# A nanobody at the surface of HSACCH_01210

The target was HSACCH_01210, a UPF0102 family protein from Halanaerobium.

Target sequence: MALHNKIGKLGEEIAVRYLKKEGYYIVERNYRNKFGEIDIIAAKKSCTVFVEVKSRSSENYLELAESLYQNQMHHIRRAAIYYFAEKNIHFNSIRFDLIALKIDPSARKIDKLKHFTNIID

Starting nanobody (VHH) sequence: EVQLVESGGGLVQAGGSLRLSCAASGFGFKNKSVYWYRQAPGKQRVVVASIMGGGFILYSNSVKGRFTISRDNAKNTVYLQMNSLKPEDTAVYYCARYVFTPGSNKLHWGQGTQVTVSS

Folding the sequences together gives this model.
């Protein structure tokens, strides 16, 4: 397995453990449909939370969030809409979150986790 | 119809301060992500600050510590306080909001306000 795949897999595992610790129920991981992918689908109370996990060597979070908006969010929103259609249930609220992981490539580990709740309107 | 109007730009000496305003009509800023971008002559627009829907405030490294974004919900206005201005901060400044529709996402811009920092 290539190094970037191992770091990405580790990052998702760390994000899942963090979310469980924070009281989220993990509904699904690596959900895919014809419109896009969602890294983690979680729930807390009456809120369905669609979570993107990003790993970086820096703390340039503004540029990370802006890039997510520009390049991925259209696909994530379409995938989420399709997910709701598949489940045929009413959701009172939804939320889109970003979990940003700071990696140390020299140590091949995750140094820091930041959870940005409700990053999208 | 959504409109964003920037104001507060001008000419200022290096080291000086300006406060930009972004007033919205047609929608409220409460709990909405709002971005400040700037476009220097001959360059692309780049993001410099954001106040996110979740209450997070983020800055680019180039302005962190010098610029402060804030929001006044009663006036439906977002501000950018710019201190310790440098000639490199010379640009047209835009406030912006992403609008998501089925099939696309589109960034709504204001008209821009010119900031010129002389040495």
């Amino acid at each position: 397995m290539a190094l970037h795949n191992k770091i990405g897999k580790l990052g998702e595992e760390i994000a899942v453990r963090y979310l469980k610790k924070e009281g989220y129920y993990i509904v699904e991981r690596n959900y895919r449909n014809k419109f896009g992918e969602i890294d983690i689908i979680a729930a807390k109370k009456s809120c369905t939370v669609f979570v993107e996990v990003k790993s970086r060597s820096s703390e340039n979070y503004l540029e990370l969030a802006e890039s997510l908006y520009q390049n991925q969010m259209h696909h994530i929103r379409r995938a989420a809409i399709y997910y709701f259609a598949e489940k045929n249930i009413h959701f009172n609220s939804i939320r889109f979150d970003l979990i940003a992981l700071k990696i140390d490539p020299s140590a091949r580990k995750i140094d820091k986790l930041k959870h940005f709740t409700n990053i999208i309107d | 119809e959504v409109q964003l109007v920037e104001s507060g730009g001008g000419l200022v000496q290096a080291g000086g301060s300006l406060r930009l305003s972004c007033a919205a009509s047609g929608f409220g800023f409460k709990n909405k992500s709002v971005y400040w971008y700037r476009q220097a002559p001959g360059k692309q627009r780049v993001v410099v600050a954001s106040i996110m829907g979740g209450g997070f405030i983020l800055y680019s490294n180039s302005v962190k510590g010098r610029f402060t974004i804030s929001r006044d919900n009663a006036k439906n206005t977002v501000y950018l306080q710019m201190n310790s201005l440098k000639p490199e901060d010379t640009a047209v400044y835009y406030c912006a909001r992403y609008v998501f529709t089925p099939g696309s996402n589109k960034l709504h811009w204001g008209q821009g306000t010119q900031v010129t920092v002389s040495s």

The site joined two parts of the target: a largely helical stretch from N60 to I81, and the C-terminal strand and tail from H115 to D121. It mixed nonpolar and aromatic side chains with acidic and basic ones. The nanobody met it with framework residues and all three binding loops, CDR1, CDR2 and CDR3.

All structures and binding effects described here were computed, and none was measured in an experiment. Each step made substitutions in the incumbent, the best nanobody so far, and was compared with it. Residues belong to the nanobody unless identified as the target's, and numbering is sequential along each chain, not by an antibody scheme.

## CDR1 and CDR2 along the target's tail

The first step, K32→R + S33→L in CDR1, scored far below the starting design. K32 had rested against target D121, while S33 had formed hydrogen bonds with target Y69, I119 and D121. The variant could not be placed reliably. Arginine preserved the charge, so replacing a small hydroxyl side chain with leucine seemed the likelier cause.

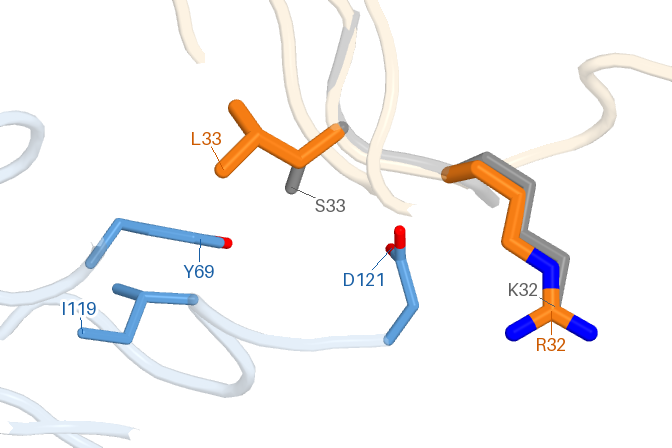
K32→R + S33→L overlaid on the earlier pose near target Y69, I119 and D121, with old side chains gray, new ones orange and target residues blue. These views use one predicted model apiece and draw its polar contacts as dashes; only those that persist from model to model count as bonds in the text.

In CDR2, G54→P + F56→T left predicted affinity about the same, and the incumbent stayed. Proline, which has no amide hydrogen, replaced a backbone hydrogen bond to target N118 with packing. Threonine only grazed target F116 and T117, where phenylalanine had lain, and Y35 lost contact with target L62. The contacts did not explain why these losses were tolerated.

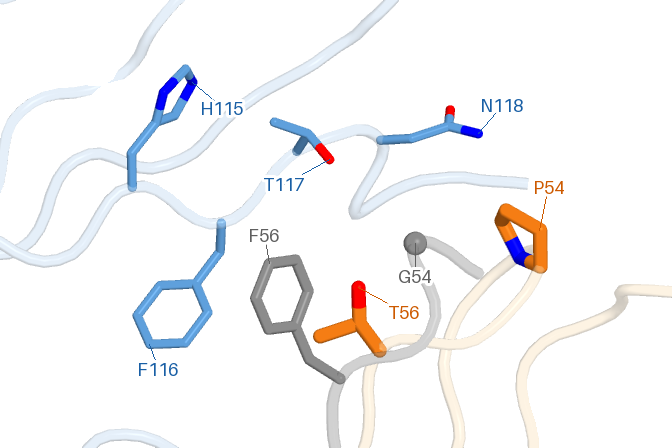
G54→P + F56→T beside target F116, T117 and N118.

## The helical face and the neighboring strand

L58→V in CDR2 + P102→H in CDR3 was predicted to bind far worse. L58 had nestled against target Y61, L62 and F116, whereas P102 had only brushed target H74. No dependable pose emerged, but the shorter valine may have failed to reach that hydrophobic patch.

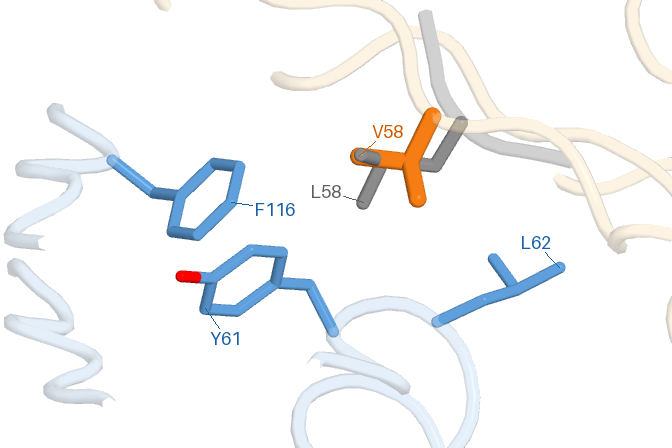
L58→V beside target Y61, L62 and F116.

The CDR3 pair T101→D + N105→F was disfavored by the calculation. T101 had made slight contact with target H74, and N105 had donated a hydrogen bond to the backbone of target Y69. Phenylalanine cannot supply that bond, although an uncertain pose left the new charge equally open to suspicion.

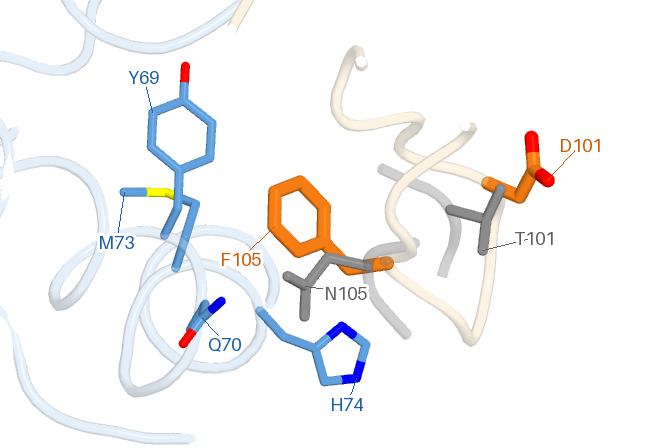
T101→D + N105→F near target Y69, Q70 and H74.

With G53→Y + G54→S, predicted affinity was lower. Both CDR2 glycines had lain by target N118, with G54 bonded to it backbone to backbone. The new arrangement was unresolved; added side chains may have crowded this close approach or changed the turn.

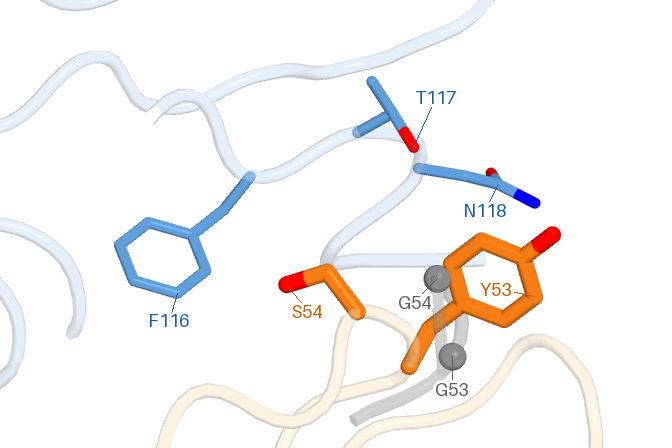
G53→Y + G54→S near target F116, T117 and N118.

L58→W + Y98→H was predicted to destabilize the complex severely. Y98 in CDR3 had lain against target Y69 and Q70 and hydrogen-bonded to the latter. Histidine offered less surface there, and tryptophan may have been too large for leucine's patch, but there was no trustworthy pose to check either idea.

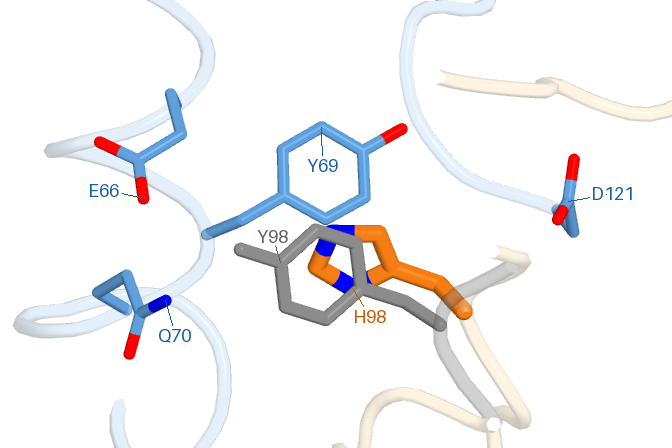
Y98→H overlaid on the earlier pose near target E66, Y69 and Q70.

L58→W + F100→Y also scored far below the incumbent, again without a settled pose. F100 in CDR3 had touched target Y69, M73, R77 and I120. Because three heavily penalized variants now shared the loss of L58, the result said little about tyrosine at position 100.

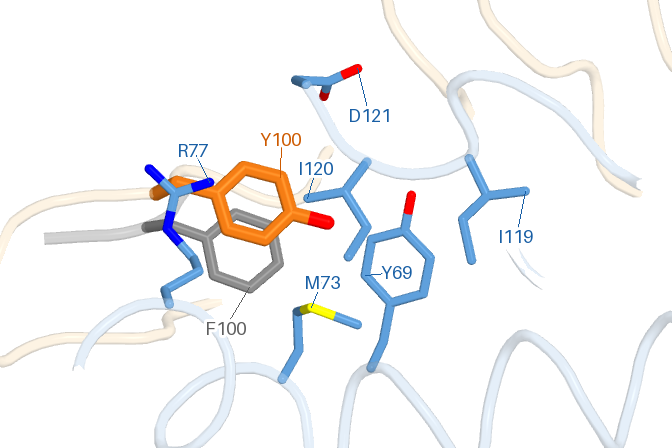
F100→Y overlaid on the earlier pose near target Y69, M73, R77 and I120.

R97→K + Y98→V in CDR3 scored about level with the incumbent and was not adopted. Lysine kept the salt bridge to target D121. Valine still met target Y69 but gave up both packing and a hydrogen bond with target Q70, suggesting that these were dispensable here.

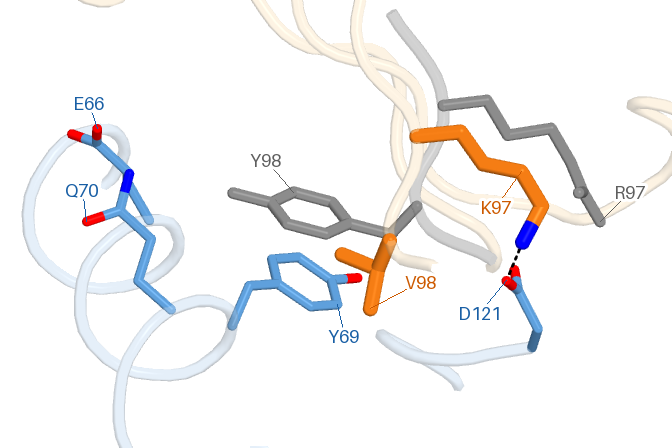
R97→K + Y98→V beside target Y69, Q70 and D121.

Y59→W + N105→R was predicted to bind worse. Y59 in CDR2 had scarcely reached target L62, and the variant's contacts could not be assigned. Both replacements of N105 had now accompanied a decline, consistent with its short amide suiting the backbone of target Y69, though neither was tested alone.

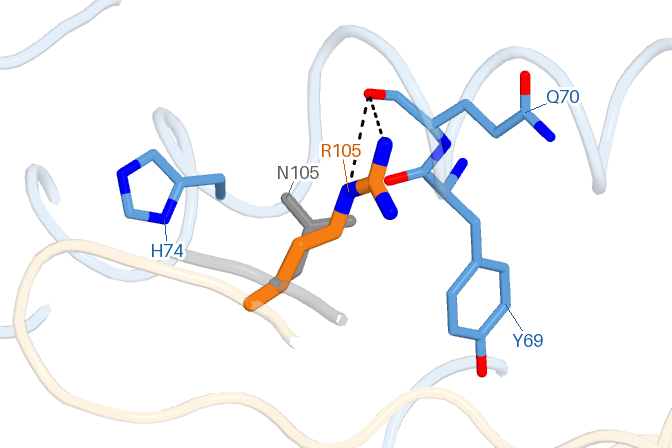
N105→R near target Y69, Q70 and H74.

## Aromatic rings at the strand and helix

For F56→Y + Y98→I, predicted affinity was higher, and the variant became the incumbent. Y56 retained the ring's packing on target F116 and T117 and added hydrogen bonds to the target's T117 side chain and H115 and T117 backbone. I98 touched target Y69 and Q70 without a hydrogen bond. Elsewhere, M52 gained contact with target A65 and Y35 lost target L62. The hydroxyl of Y56, engaging polar groups along the strand, was the most plausible source of the gain.

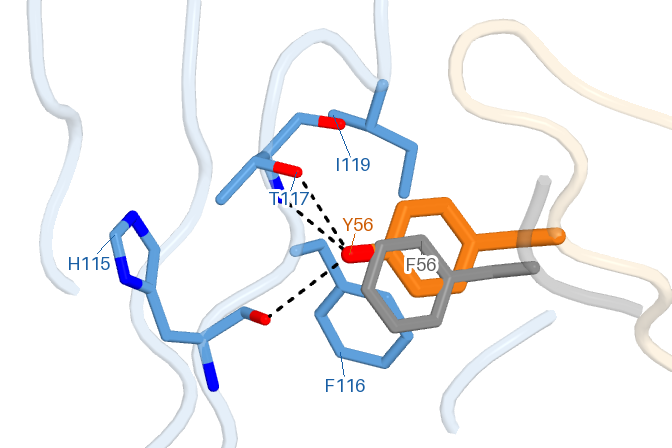
F56→Y beside target H115, F116, T117 and I119.

F100→Y + L107→V in CDR3 scored above that incumbent, and both were carried forward. By then F100 lay against target H74 and R77, as did the tyrosine, while position 107 remained at the fringe of target Q70. A hydroxyl might suit the ring's polar neighbors, but the unchanged contacts offered no explanation.

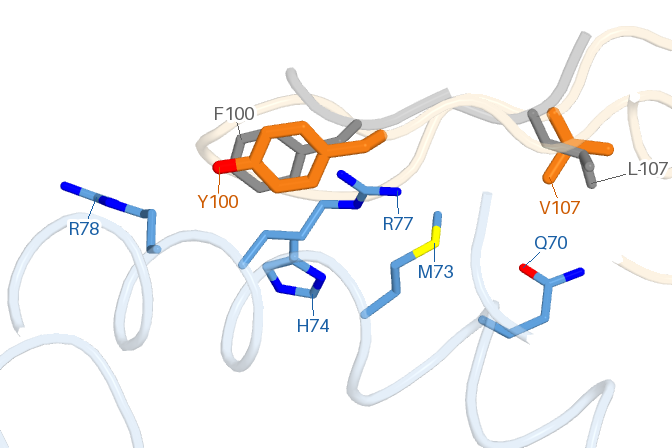
F100→Y + L107→V near target Q70, H74, R77 and R78.

## Between the helix and the terminal aspartate

S33→N + G53→P was strongly disfavored by the calculation. In the incumbent, S33 had held target D121 through both side-chain and backbone hydrogen bonds, and the backbone of G53 had bonded to that of target I119. Both attachments to the tail may have been disturbed, although the variant had no well-defined pose.

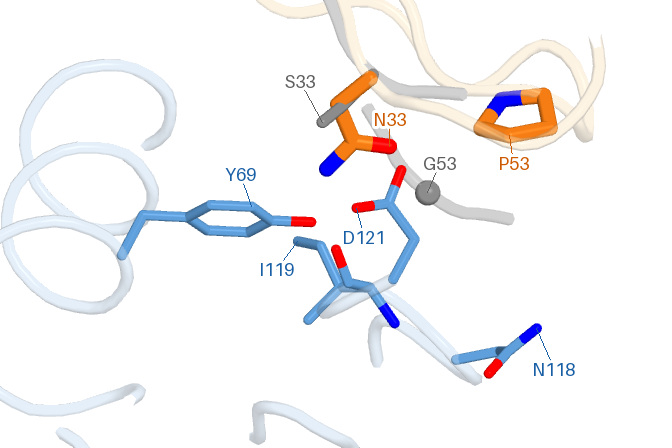
S33→N + G53→P overlaid on the earlier pose near target Y69, I119 and D121.

S33→N + Y100→F scored below the incumbent. Asparagine made hydrogen bonds to target Y69 and the backbone of target I119, but lacked serine's side-chain bond to target D121. Phenylalanine kept target R77 while trading target H74 for Y69 and M73. The added contacts evidently did not compensate for what was lost.

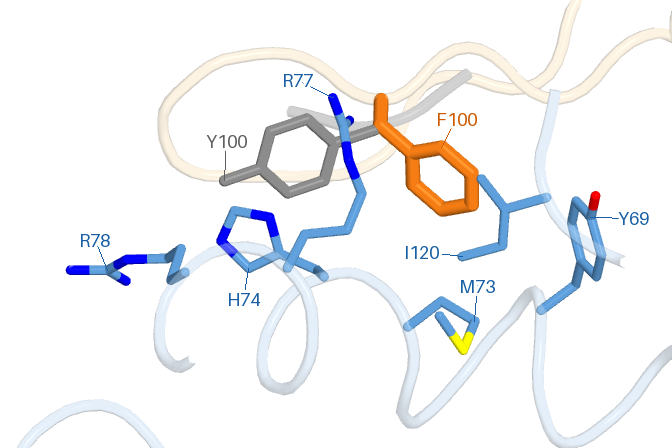
Y100→F among target Y69, M73, H74 and R77.

With S33→N + I98→Y, predicted affinity was far lower. N33 made the same exchange as before, and Y98 regained its hydrogen bond to target Q70. Meanwhile Y35 gained target L62 but lost target E66, and G54 lost its backbone bond to target N118. The larger residue at position 33 may have unsettled the neighboring contacts.

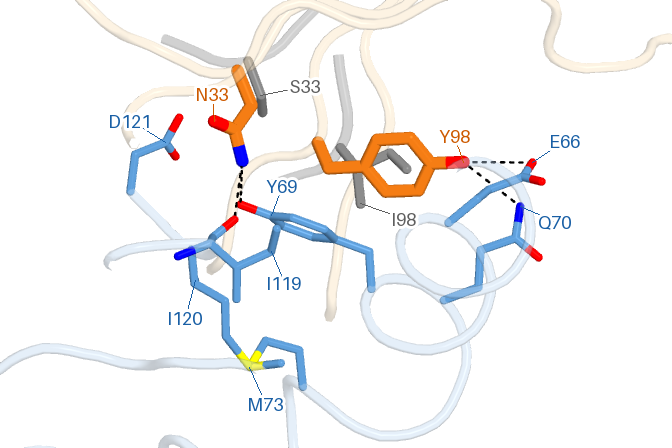
S33→N + I98→Y beside target Y69, Q70, I119 and D121.

G53→P + Y100→F was predicted to destabilize the complex. Proline lay against target I119 and D121 in place of glycine's backbone bond, and phenylalanine again left target H74, meeting target Y69, M73, R77 and I120. Hydrogen bonds from G54 to target N118 and from N105 to target Y69 disappeared. Both variants lacking the hydroxyl at position 100 had declined, which lent support to tyrosine there.

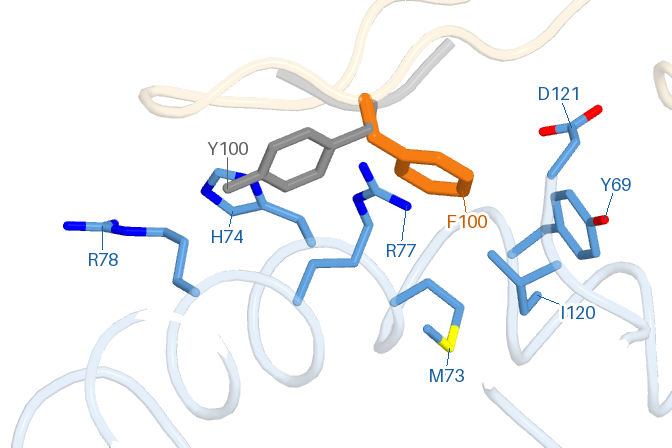
Y100→F near target Y69, M73, H74, R77 and I120.

L58→A + R97→H was predicted to bind much worse and yielded no reliable pose. Alanine removed most of the side chain that had covered target Y61 and L62. Histidine, shorter than arginine and mostly neutral, was unlikely to preserve the salt bridge to target D121. Either loss could have contributed.

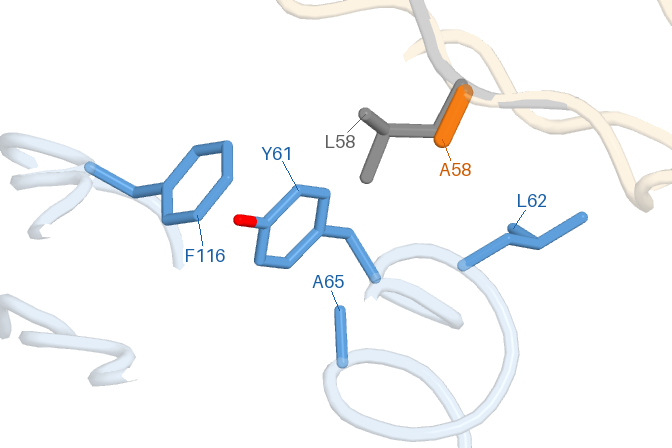
L58→A overlaid on the earlier pose near target Y61, L62 and F116.

G53→P + I98→Y was predicted to stabilize the complex and gave a new incumbent. Proline exchanged glycine's backbone bond for packing across target I119, I120 and D121. Y98 touched target Y69 and Q70 as isoleucine had, while Y35 recovered target L62 and bonded to the backbone of target A65. Proline may also have stiffened CDR2 in a useful shape. Since both substitutions had appeared in lower-scoring pairs on the same background, their earlier partners, S33→N and Y100→F, were the likelier liabilities.

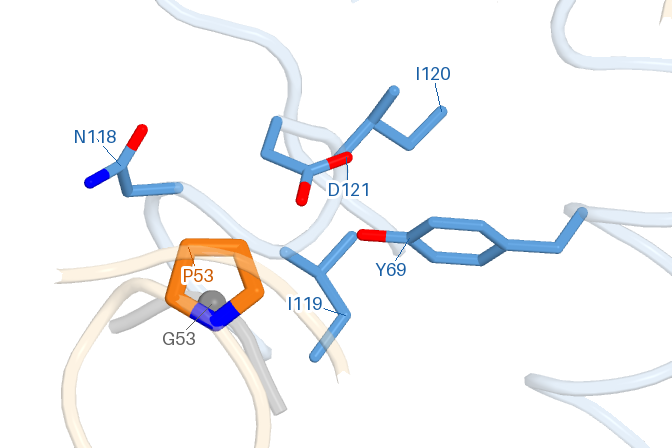
G53→P beside target I119, I120 and D121.

S33→A + P53→L scored far below this incumbent. S33 had touched target Y69 and bonded to target D121, and P53 had lain along the tail. The new contacts were indeterminate, but alanine lacked the bonding hydroxyl, and leucine replaced a compact ring with a larger, flexible side chain that may have fitted poorly.

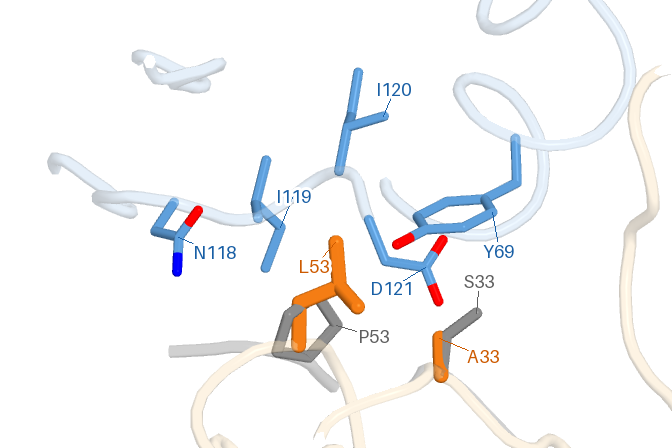
S33→A + P53→L overlaid on the earlier pose near target Y69, I119 and D121.

## The rim of the interface

Y59→N in CDR2 + S104→N in CDR3 was heavily disfavored by the calculation. Before and after, these positions only skimmed target L62 and H74, respectively. P102 lost a backbone hydrogen bond to target R78, yet S33 gained a bond to target Y69 and L58 reached target F116. These mixed changes did not account for so large a penalty, which may have reflected altered loop support.

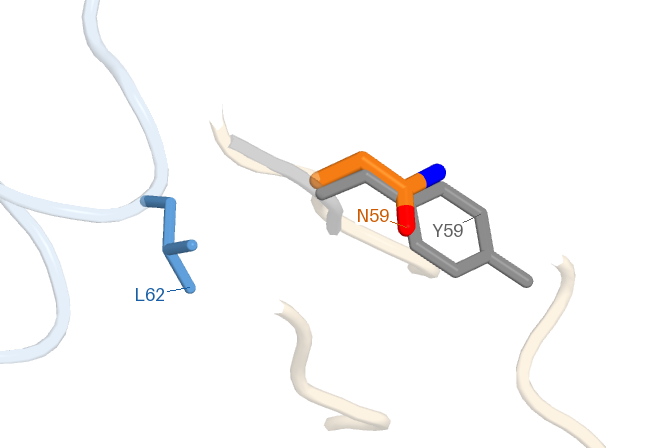
Y59→N near target L62.

## The interface as a whole

The best design carried G53→P + F56→Y + F100→Y + L107→V, with position 98 back at its original tyrosine. It was predicted to bind far better than the start, and its interface was modelled with moderate confidence.

Final sequence: EVQLVESGGGLVQAGGSLRLSCAASGFGFKNKSVYWYRQAPGKQRVVVASIMPGGYILYSNSVKGRFTISRDNAKNTVYLQMNSLKPEDTAVYYCARYVYTPGSNKVHWGQGTQVTVSS

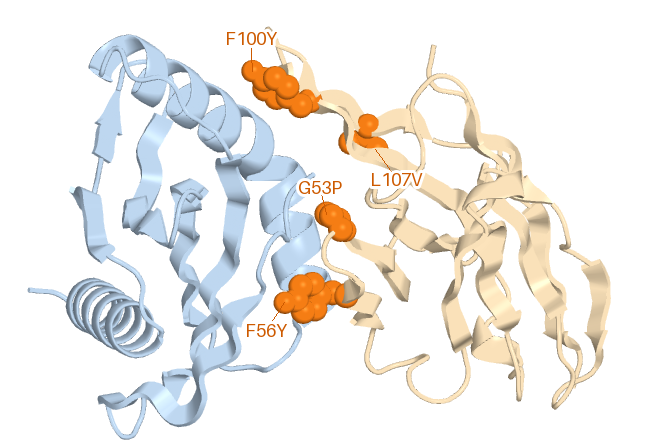
The final complex, with the target pale blue, the nanobody pale orange and side chains differing from the start as orange spheres.

Because substitutions came in pairs, preferences at single positions remained inferences. Along the target's strand and tail, the predictions favored a small hydroxyl at nanobody position 33 and a positive charge at 97, both facing target D121, and tyrosine at 56 for combined packing and hydrogen bonding. Proline at 53 was favored in the company of S33, Y98 and Y100.

On the helical face, they favored leucine at 58 against target Y61 and L62, tyrosine at 100 beside target H74, R77 and R78, and asparagine at 105 for the backbone of target Y69. Position 98 accepted tyrosine or a branched nonpolar side chain. Y35, Y37 and V47 covered the area around target L62 and E66 but were never varied. The calculations argued against shrinking or enlarging L58, replacing S33, putting bulk at 105, and assuming that lightly contacting residues such as Y59 were free to change.